# Side-chain requirements for a minibinder against a conserved Methanobacteriales protein

A site where a β-strand lies beside a helix poses two chemical problems at once. The strand's backbone needs precisely aligned hydrogen-bond partners, while the neighbouring nonpolar side chains need a complementary surface to shield them from water. Here such a site, on a conserved protein from Methanobacteriales, is paired with a 69-residue minibinder.

Target sequence: MEKKILTIVVTEGPYRYQYADIAFEMAESAIKNGYDVRIFLYMDGTHIPKRNQAPQSFPNSAERLRSLVKKGVKVTSCIRCSTARGYTCSERPYIRGVEIKSVYDLGEWVKDSHRVITLGC

Starting binder sequence: QSMEEEIIRLVFRSVSTKNKNEPPKTVTIESPASEFENNPEYIKKLGRAWLLLVMGATEEEVREAVRKP

Co-folded model of the target and the binder:
């Protein structure tokens, strides 16, 4: 039986209200329940995979996201939002495995998904 | 960051892309900000509860799952 696809759209940045951490927990649970999980990062969510984060009182959001990528989660960061935040001016702004693509690519994921869930305001 | 009685609204939206007759679901959970401080078990509960929404649970069932220990 083919896996159902779950697309999670995250619009809030790391370390504020912990939406990223909730998304990570949802993704891990969905993998255990047989879902093919995809994460699209939009607006401030595009900060989540930034390299060289050094939180002192939080789990590192990029490291947690990298763990999910290693488990087969597809992660895409919005190019328009990433560019506005300075992430397309350098060679390696994000952790390995995160693609920078457009809302058109989100549209393809929505079309393929069983469900889309949005985390954020 | 205020850690006192500030109420945080968590808004989650789930849409089925395959069943056009299923209406969209939006679940809002209001939690005191203190529930998040040093409380990783609450974060796990929230993540699991939202998966119930994906799996077809009603909005009330999701809220109940967040409220239960």
């Amino acid at each position: 039986m083919e896996k159902k696809i779950l697309t999670i759209v995250v619009t809030e940045g790391p370390y504020r209200y912990q939406y990223a951490d909730i998304a990570f927990e949802m993704a891990e649970s969905a993998i255990k329940n047989g879902y093919d999980v995809r994460i699209f990062l939009y607006m401030d969510g595009t900060h989540i995979p930034k390299r060289n984060q050094a939180p002192q009182s939080f789990p590192n959001s990029a490291e947690r996201l990298r763990s999910l990528v290693k488990k087969g989660v597809k992660v895409t960061s919005c190019i328009r939002c990433s560019t506005a935040r300075g992430y397309t001016c350098s060679e390696r702004p994000y952790i390995r495995g995160v693609e920078i693509k457009s809302v058109y690519d989100l549209g393809e994921w929505v079309k393929d998904s069983h469900r889309v869930i949005t985390l954020g305001c | 960051q205020s850690m006192e009685e500030e109420i945080i609204r968590l808004v989650f939206r789930s849409v089925s892309t395959k069943n056009k007759n299923e209406p969209p679901k939006t679940v809002t959970i209001e939690s005191p900000a203190s529930e998040f401080e040093n409380n990783p078990e609450y974060i796990k509960k929230l993540g699991r509860a939202w998966l119930l929404l994906v799996m077809g649970a009603t909005e009330e069932e999701v809220r109940e799952a967040v409220r239960k220990p």

All complexes described are computed models, so every structure and outcome is a prediction rather than a measurement.

At the start, the binder's first strand pairs with target V116 and T118, and the following loop meets target residues from V110 to R115. The binder's helix lies against the target's helical face, from D21 to N33. Each design makes one mutation in the current lead, the best binder so far, which is initially the starting sequence. Mutated residues always belong to the binder.

## The first strand and the loop that follows

The first design, S14->T, adds a methyl group to a serine that hydrogen-bonds to target R115. The mutation is predicted to be tolerated, without gain. The pose is too uncertain to show whether the bond survives.

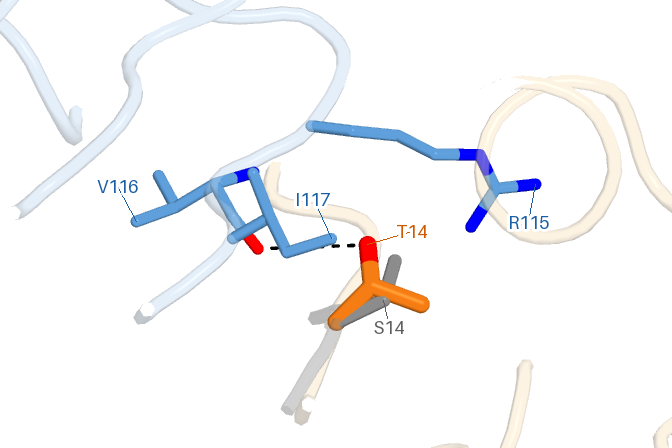
S14->T beside target R115, V116 and I117, with the old side chain gray, the new one orange and target residues blue. In every panel, a dashed line is a polar contact in that particular model; the description keeps to bonds found in a majority of the models.

R13 pairs with target T118 through the backbone, and R13->K keeps its positive charge. The modelled interaction is about as strong as before, although the new complex cannot be placed reliably.

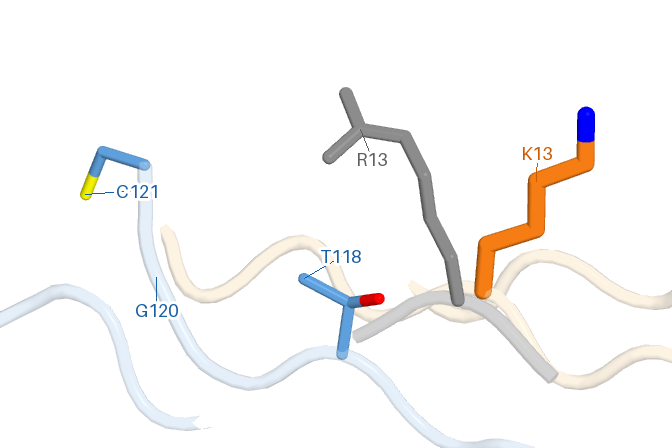
R13->K with target T118, G120 and C121.

I8->L moves the branch point of a side chain resting on target Y17. By the score, the design is level with the current lead. No dependable structure shows how the leucine sits.

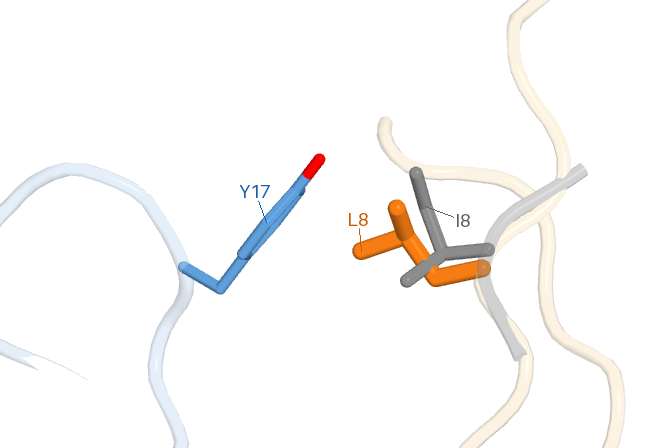
I8->L next to target Y17.

In the loop, K18->H replaces a lysine that hydrogen-bonds to the backbone of target K111. Predicted binding hardly changes. Histidine lies against target H114 instead, so one modest contact may compensate for the other.

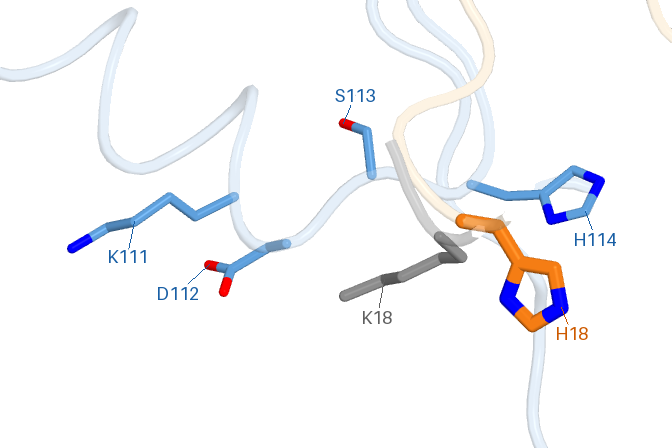
K18->H with target K111, D112, S113 and H114.

R9->K alters a strand residue whose backbone hydrogen-bonds to target Y19. The result is a comparable predicted binder. The bond persists, as is reasonable for a contact made by the main chain.

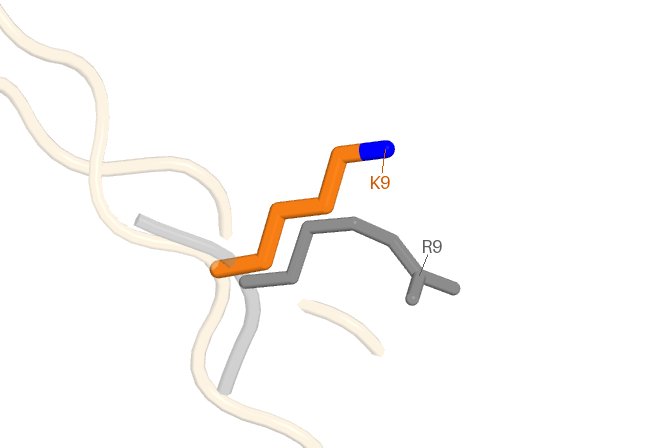
R9->K, with no target residue near enough to draw.

F12->M puts a flexible thioether in place of a ring that contacts target I117 and L119. This design is a better predicted binder and becomes the current lead. M12 keeps both contacts and also reaches target M26, suggesting that a pliable chain better fits the space between the target's strand and helix. Elsewhere, binder K18 gains contact with target H114, and binder F36 with target Y17 and Q18.

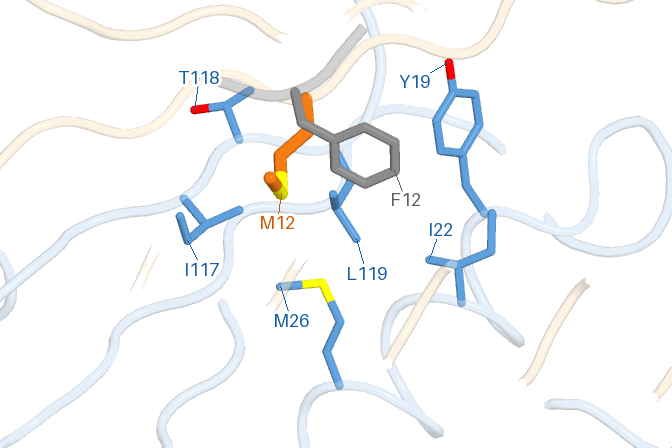
F12->M among target Y19, I22, M26, I117, T118 and L119.

## The strand pairing and its flanking loops

F36->Q makes the loop residue lying on target Y17 and Q18 polar. The change is predicted to be neutral and is not carried forward. Glutamine finds no lasting partner, and the binder shifts, losing strand contacts with target Y17 and Y19. New hydrogen bonds from binder K25 to the backbone of target V110, S113 and V116 may offset those losses.

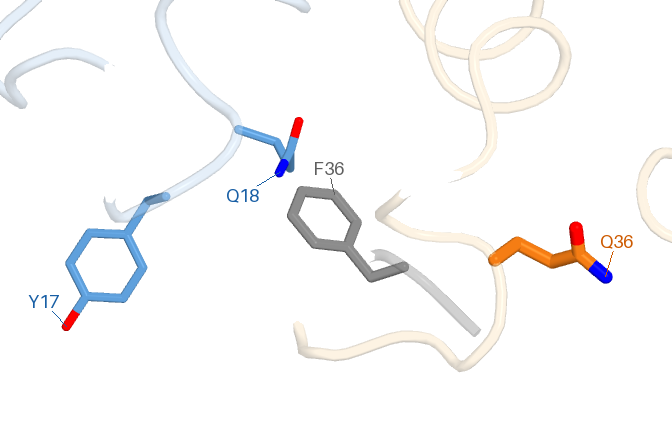
F36->Q beside target Y17 and Q18.

T17 hydrogen-bonds to the backbone of target S113 and H114, and T17->S removes its methyl group. The modelled interaction stays about the same. Serine retains the main-chain pairing with target H114 and bonds to the backbone of target V110, so a small hydroxyl side chain appears sufficient.

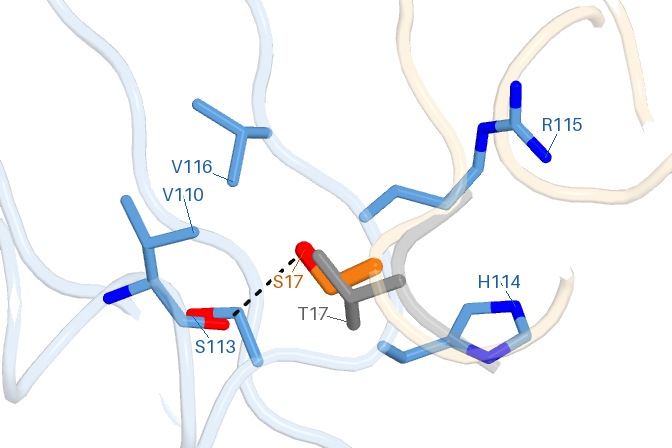
T17->S with target V110, S113, H114, R115 and V116.

R13->K is next made in the lead containing M12, where the arginine still pairs with target T118. Once more it is predicted to be tolerated, without benefit. The backbone bond remains in the model, which probably explains why either side chain serves.

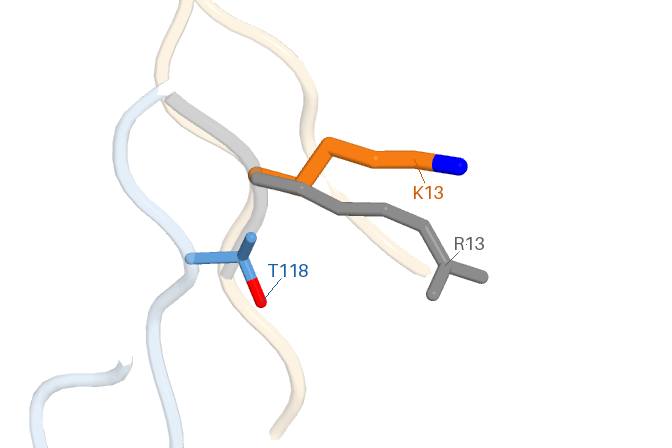
R13->K opposite target T118.

## The helix and the periphery of the interface

I43->K introduces a charge at a helix position touching target Q18, D21 and I22. The design is a poorer predicted binder. Lysine forms a salt bridge with target D21 but loses I22, and the binder's strand gives up contacts with target Y17 and Y19 as the pose shifts. The ion pair apparently fails to repay the lost nonpolar packing.

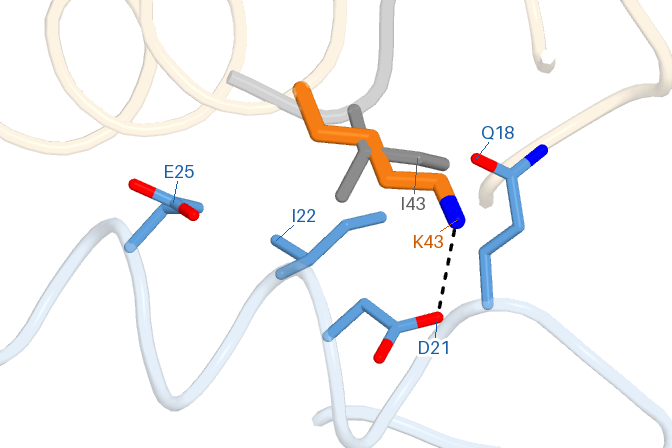
I43->K with target Q18, D21, I22 and E25.

One turn along, G47 only grazes target I22, E25 and M26, and G47->F gives it a large ring. The modelled interaction gets far weaker. No trustworthy pose emerges, but a plausible reason is that the helices approach too closely to admit phenylalanine.

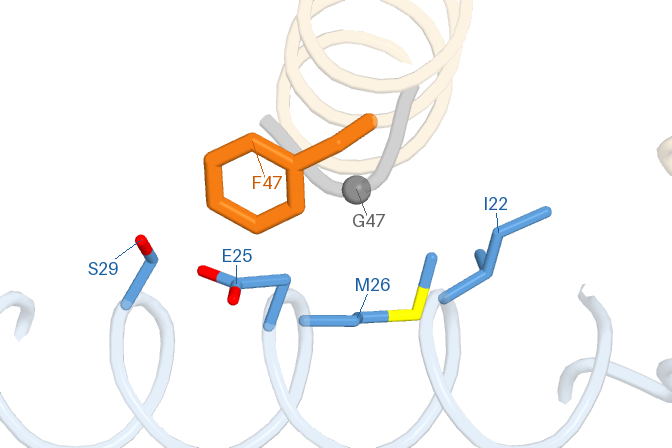
G47->F facing target I22, E25, M26 and S29.

P23->K changes a loop proline with no persistent target contact. The score barely moves. Lysine likewise finds no steady partner, consistent with a position outside the interface.

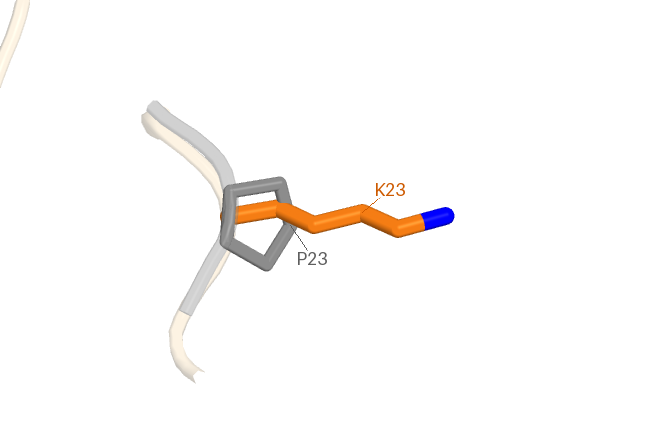
P23->K, with no target residue within drawing range.

M55->V shortens a helix residue that, in the current lead, rests against target N33. The design is far superior by the score and takes over as lead. Valine itself makes no stable target contact, so local packing does not explain the gain. Removing the long chain may let the binder settle differently: its E6 and R9 gain hydrogen bonds to target Y17 and Y19, respectively. Binder L10 also meets target I22, while binder W50 leaves target I22 and L119.

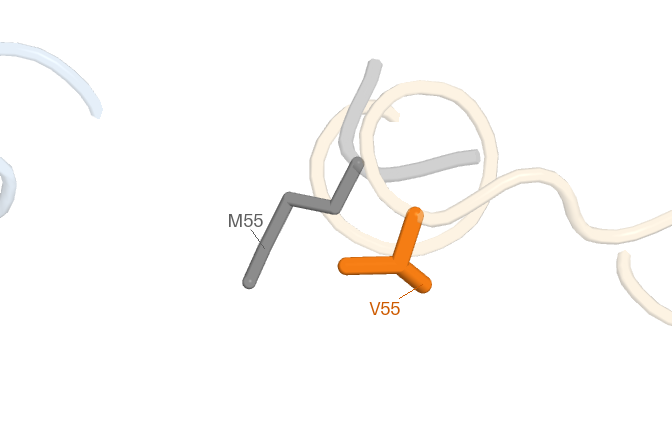
M55->V, with the old binder laid onto the new pose and no target residue close enough to draw.

W50->F reduces an indole that now touches target L6, M26, S29, A30, Y35 and I117 and hydrogen-bonds to S29. The mutation is predicted to be severely damaging. Phenylalanine contacts only target I22 and M26, although binder L51 takes up some of the vacated surface. Both the breadth of the indole and its NH donor probably matter, but this design cannot separate them.

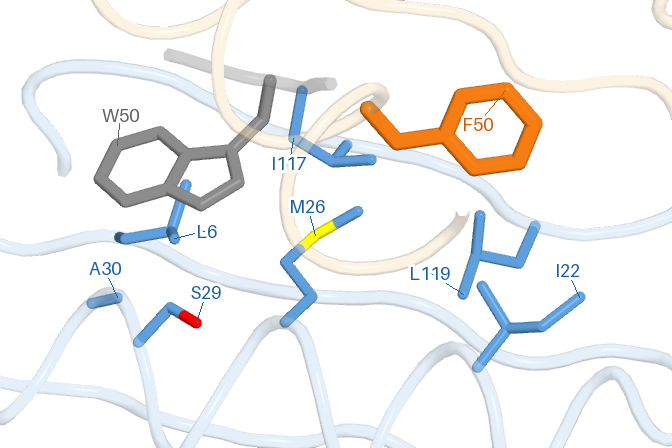
W50->F among target L6, I22, M26, S29, A30, I117 and L119.

## The polar rim

A33->R places a long cationic chain at a loop position without a regular target partner. It is predicted to be advantageous and is carried forward. R33 hydrogen-bonds to the backbone of target R16, which seems to outweigh the closeness of two positive charges. Other new contacts may contribute: binder V11 with target C121, binder E37 with target F58, and binder N38 with target Q18.

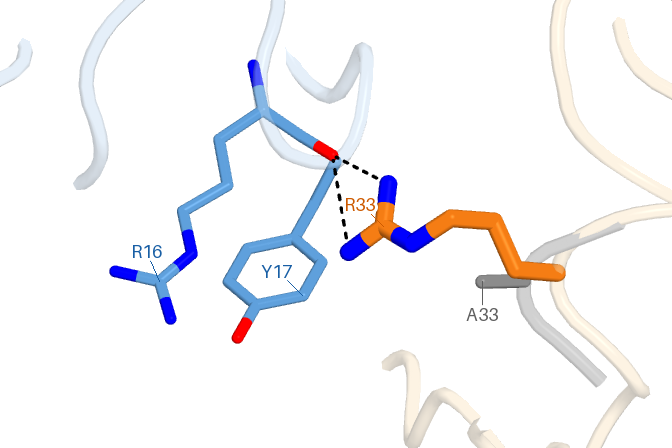
A33->R near target R16 and Y17.

E22->D takes one methylene from a loop glutamate that forms a salt bridge with target R115. A much poorer predicted binder results. The bridge is absent and the binder adopts another pose, suggesting that the carboxylate needs glutamate's reach.

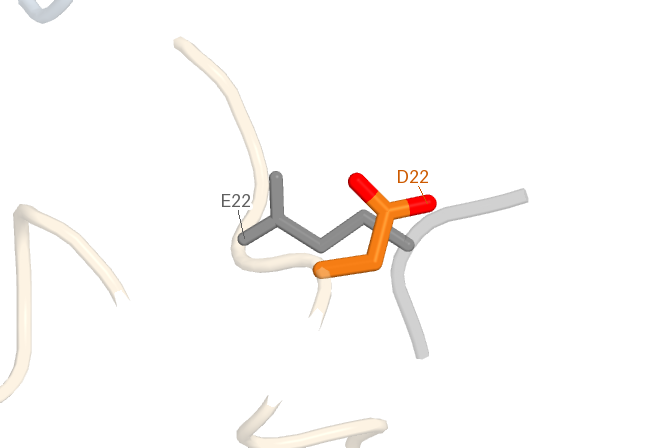
E22->D, with the old binder superposed on the new pose and no target residue near enough to show.

On the helix, R48->Q neutralizes a residue that merely brushes target S29. The design is markedly inferior by the score. Glutamine makes the same glancing contact, yet the overall pose differs. The direct contacts do not account for this loss.

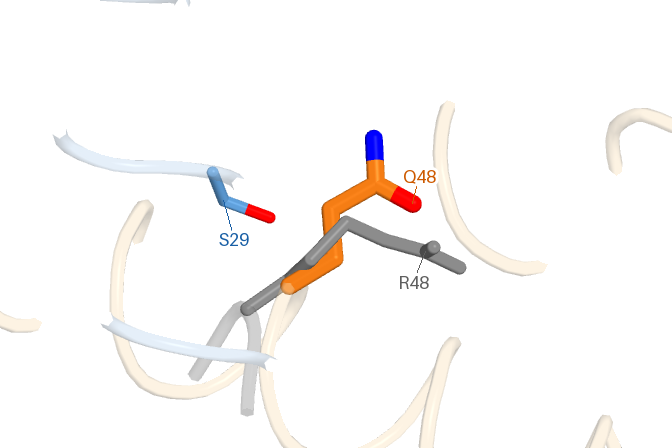
R48->Q beside target S29.

T17->E substitutes a carboxylate for the hydroxyl that bonds to the backbone of target S113 and H114. The modelled interaction weakens greatly. Glutamate holds no steady contact, and the binder sits differently. Since serine is tolerated here, the likely cause is that glutamate is too long and cannot donate a side-chain hydrogen bond to backbone carbonyls.

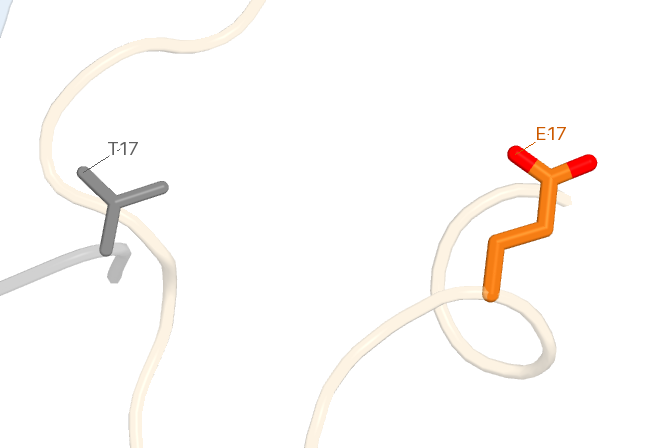
T17->E, with the old binder overlaid on the new pose and no target residue close enough to appear.

## The interface as a whole

The best design combines F12->M, M55->V and A33->R. It is a far better predicted binder than the start, and its interface is modelled with confidence.

Final binder sequence: QSMEEEIIRLVMRSVSTKNKNEPPKTVTIESPRSEFENNPEYIKKLGRAWLLLVVGATEEEVREAVRKP

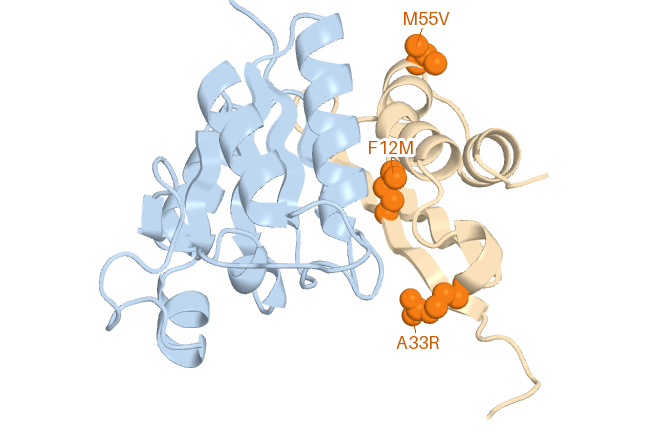
The whole final complex, with the target pale blue, the binder pale orange and side chains that differ from the start as orange spheres.

The predictions favor a binder whose backbone, at positions 11, 13, 15 and 17, pairs with target G120, T118, V116 and H114. Conservative mutations at binder positions 8, 9, 13 and 14 make little difference. Position 12 does better with flexible methionine than with phenylalanine, spanning target M26, I117 and L119.

On the binder's helix, the models favor nonpolar I43 against target I22, glycine at 47, and tryptophan at 50 to cover the surface around target M26 and bond to S29. Compact valine is preferred to methionine at 55. In the loops, they favor a small hydroxyl residue at 17, glutamate at 22 to reach target R115, and arginine at 33 to meet the backbone of target R16.

The changes to avoid, by the same predictions, are lysine at 43, bulk at 47, a smaller ring at 50, a shorter acid at 22 and a long acid at 17. Binder R48 is also best retained, despite its slight contact with the target.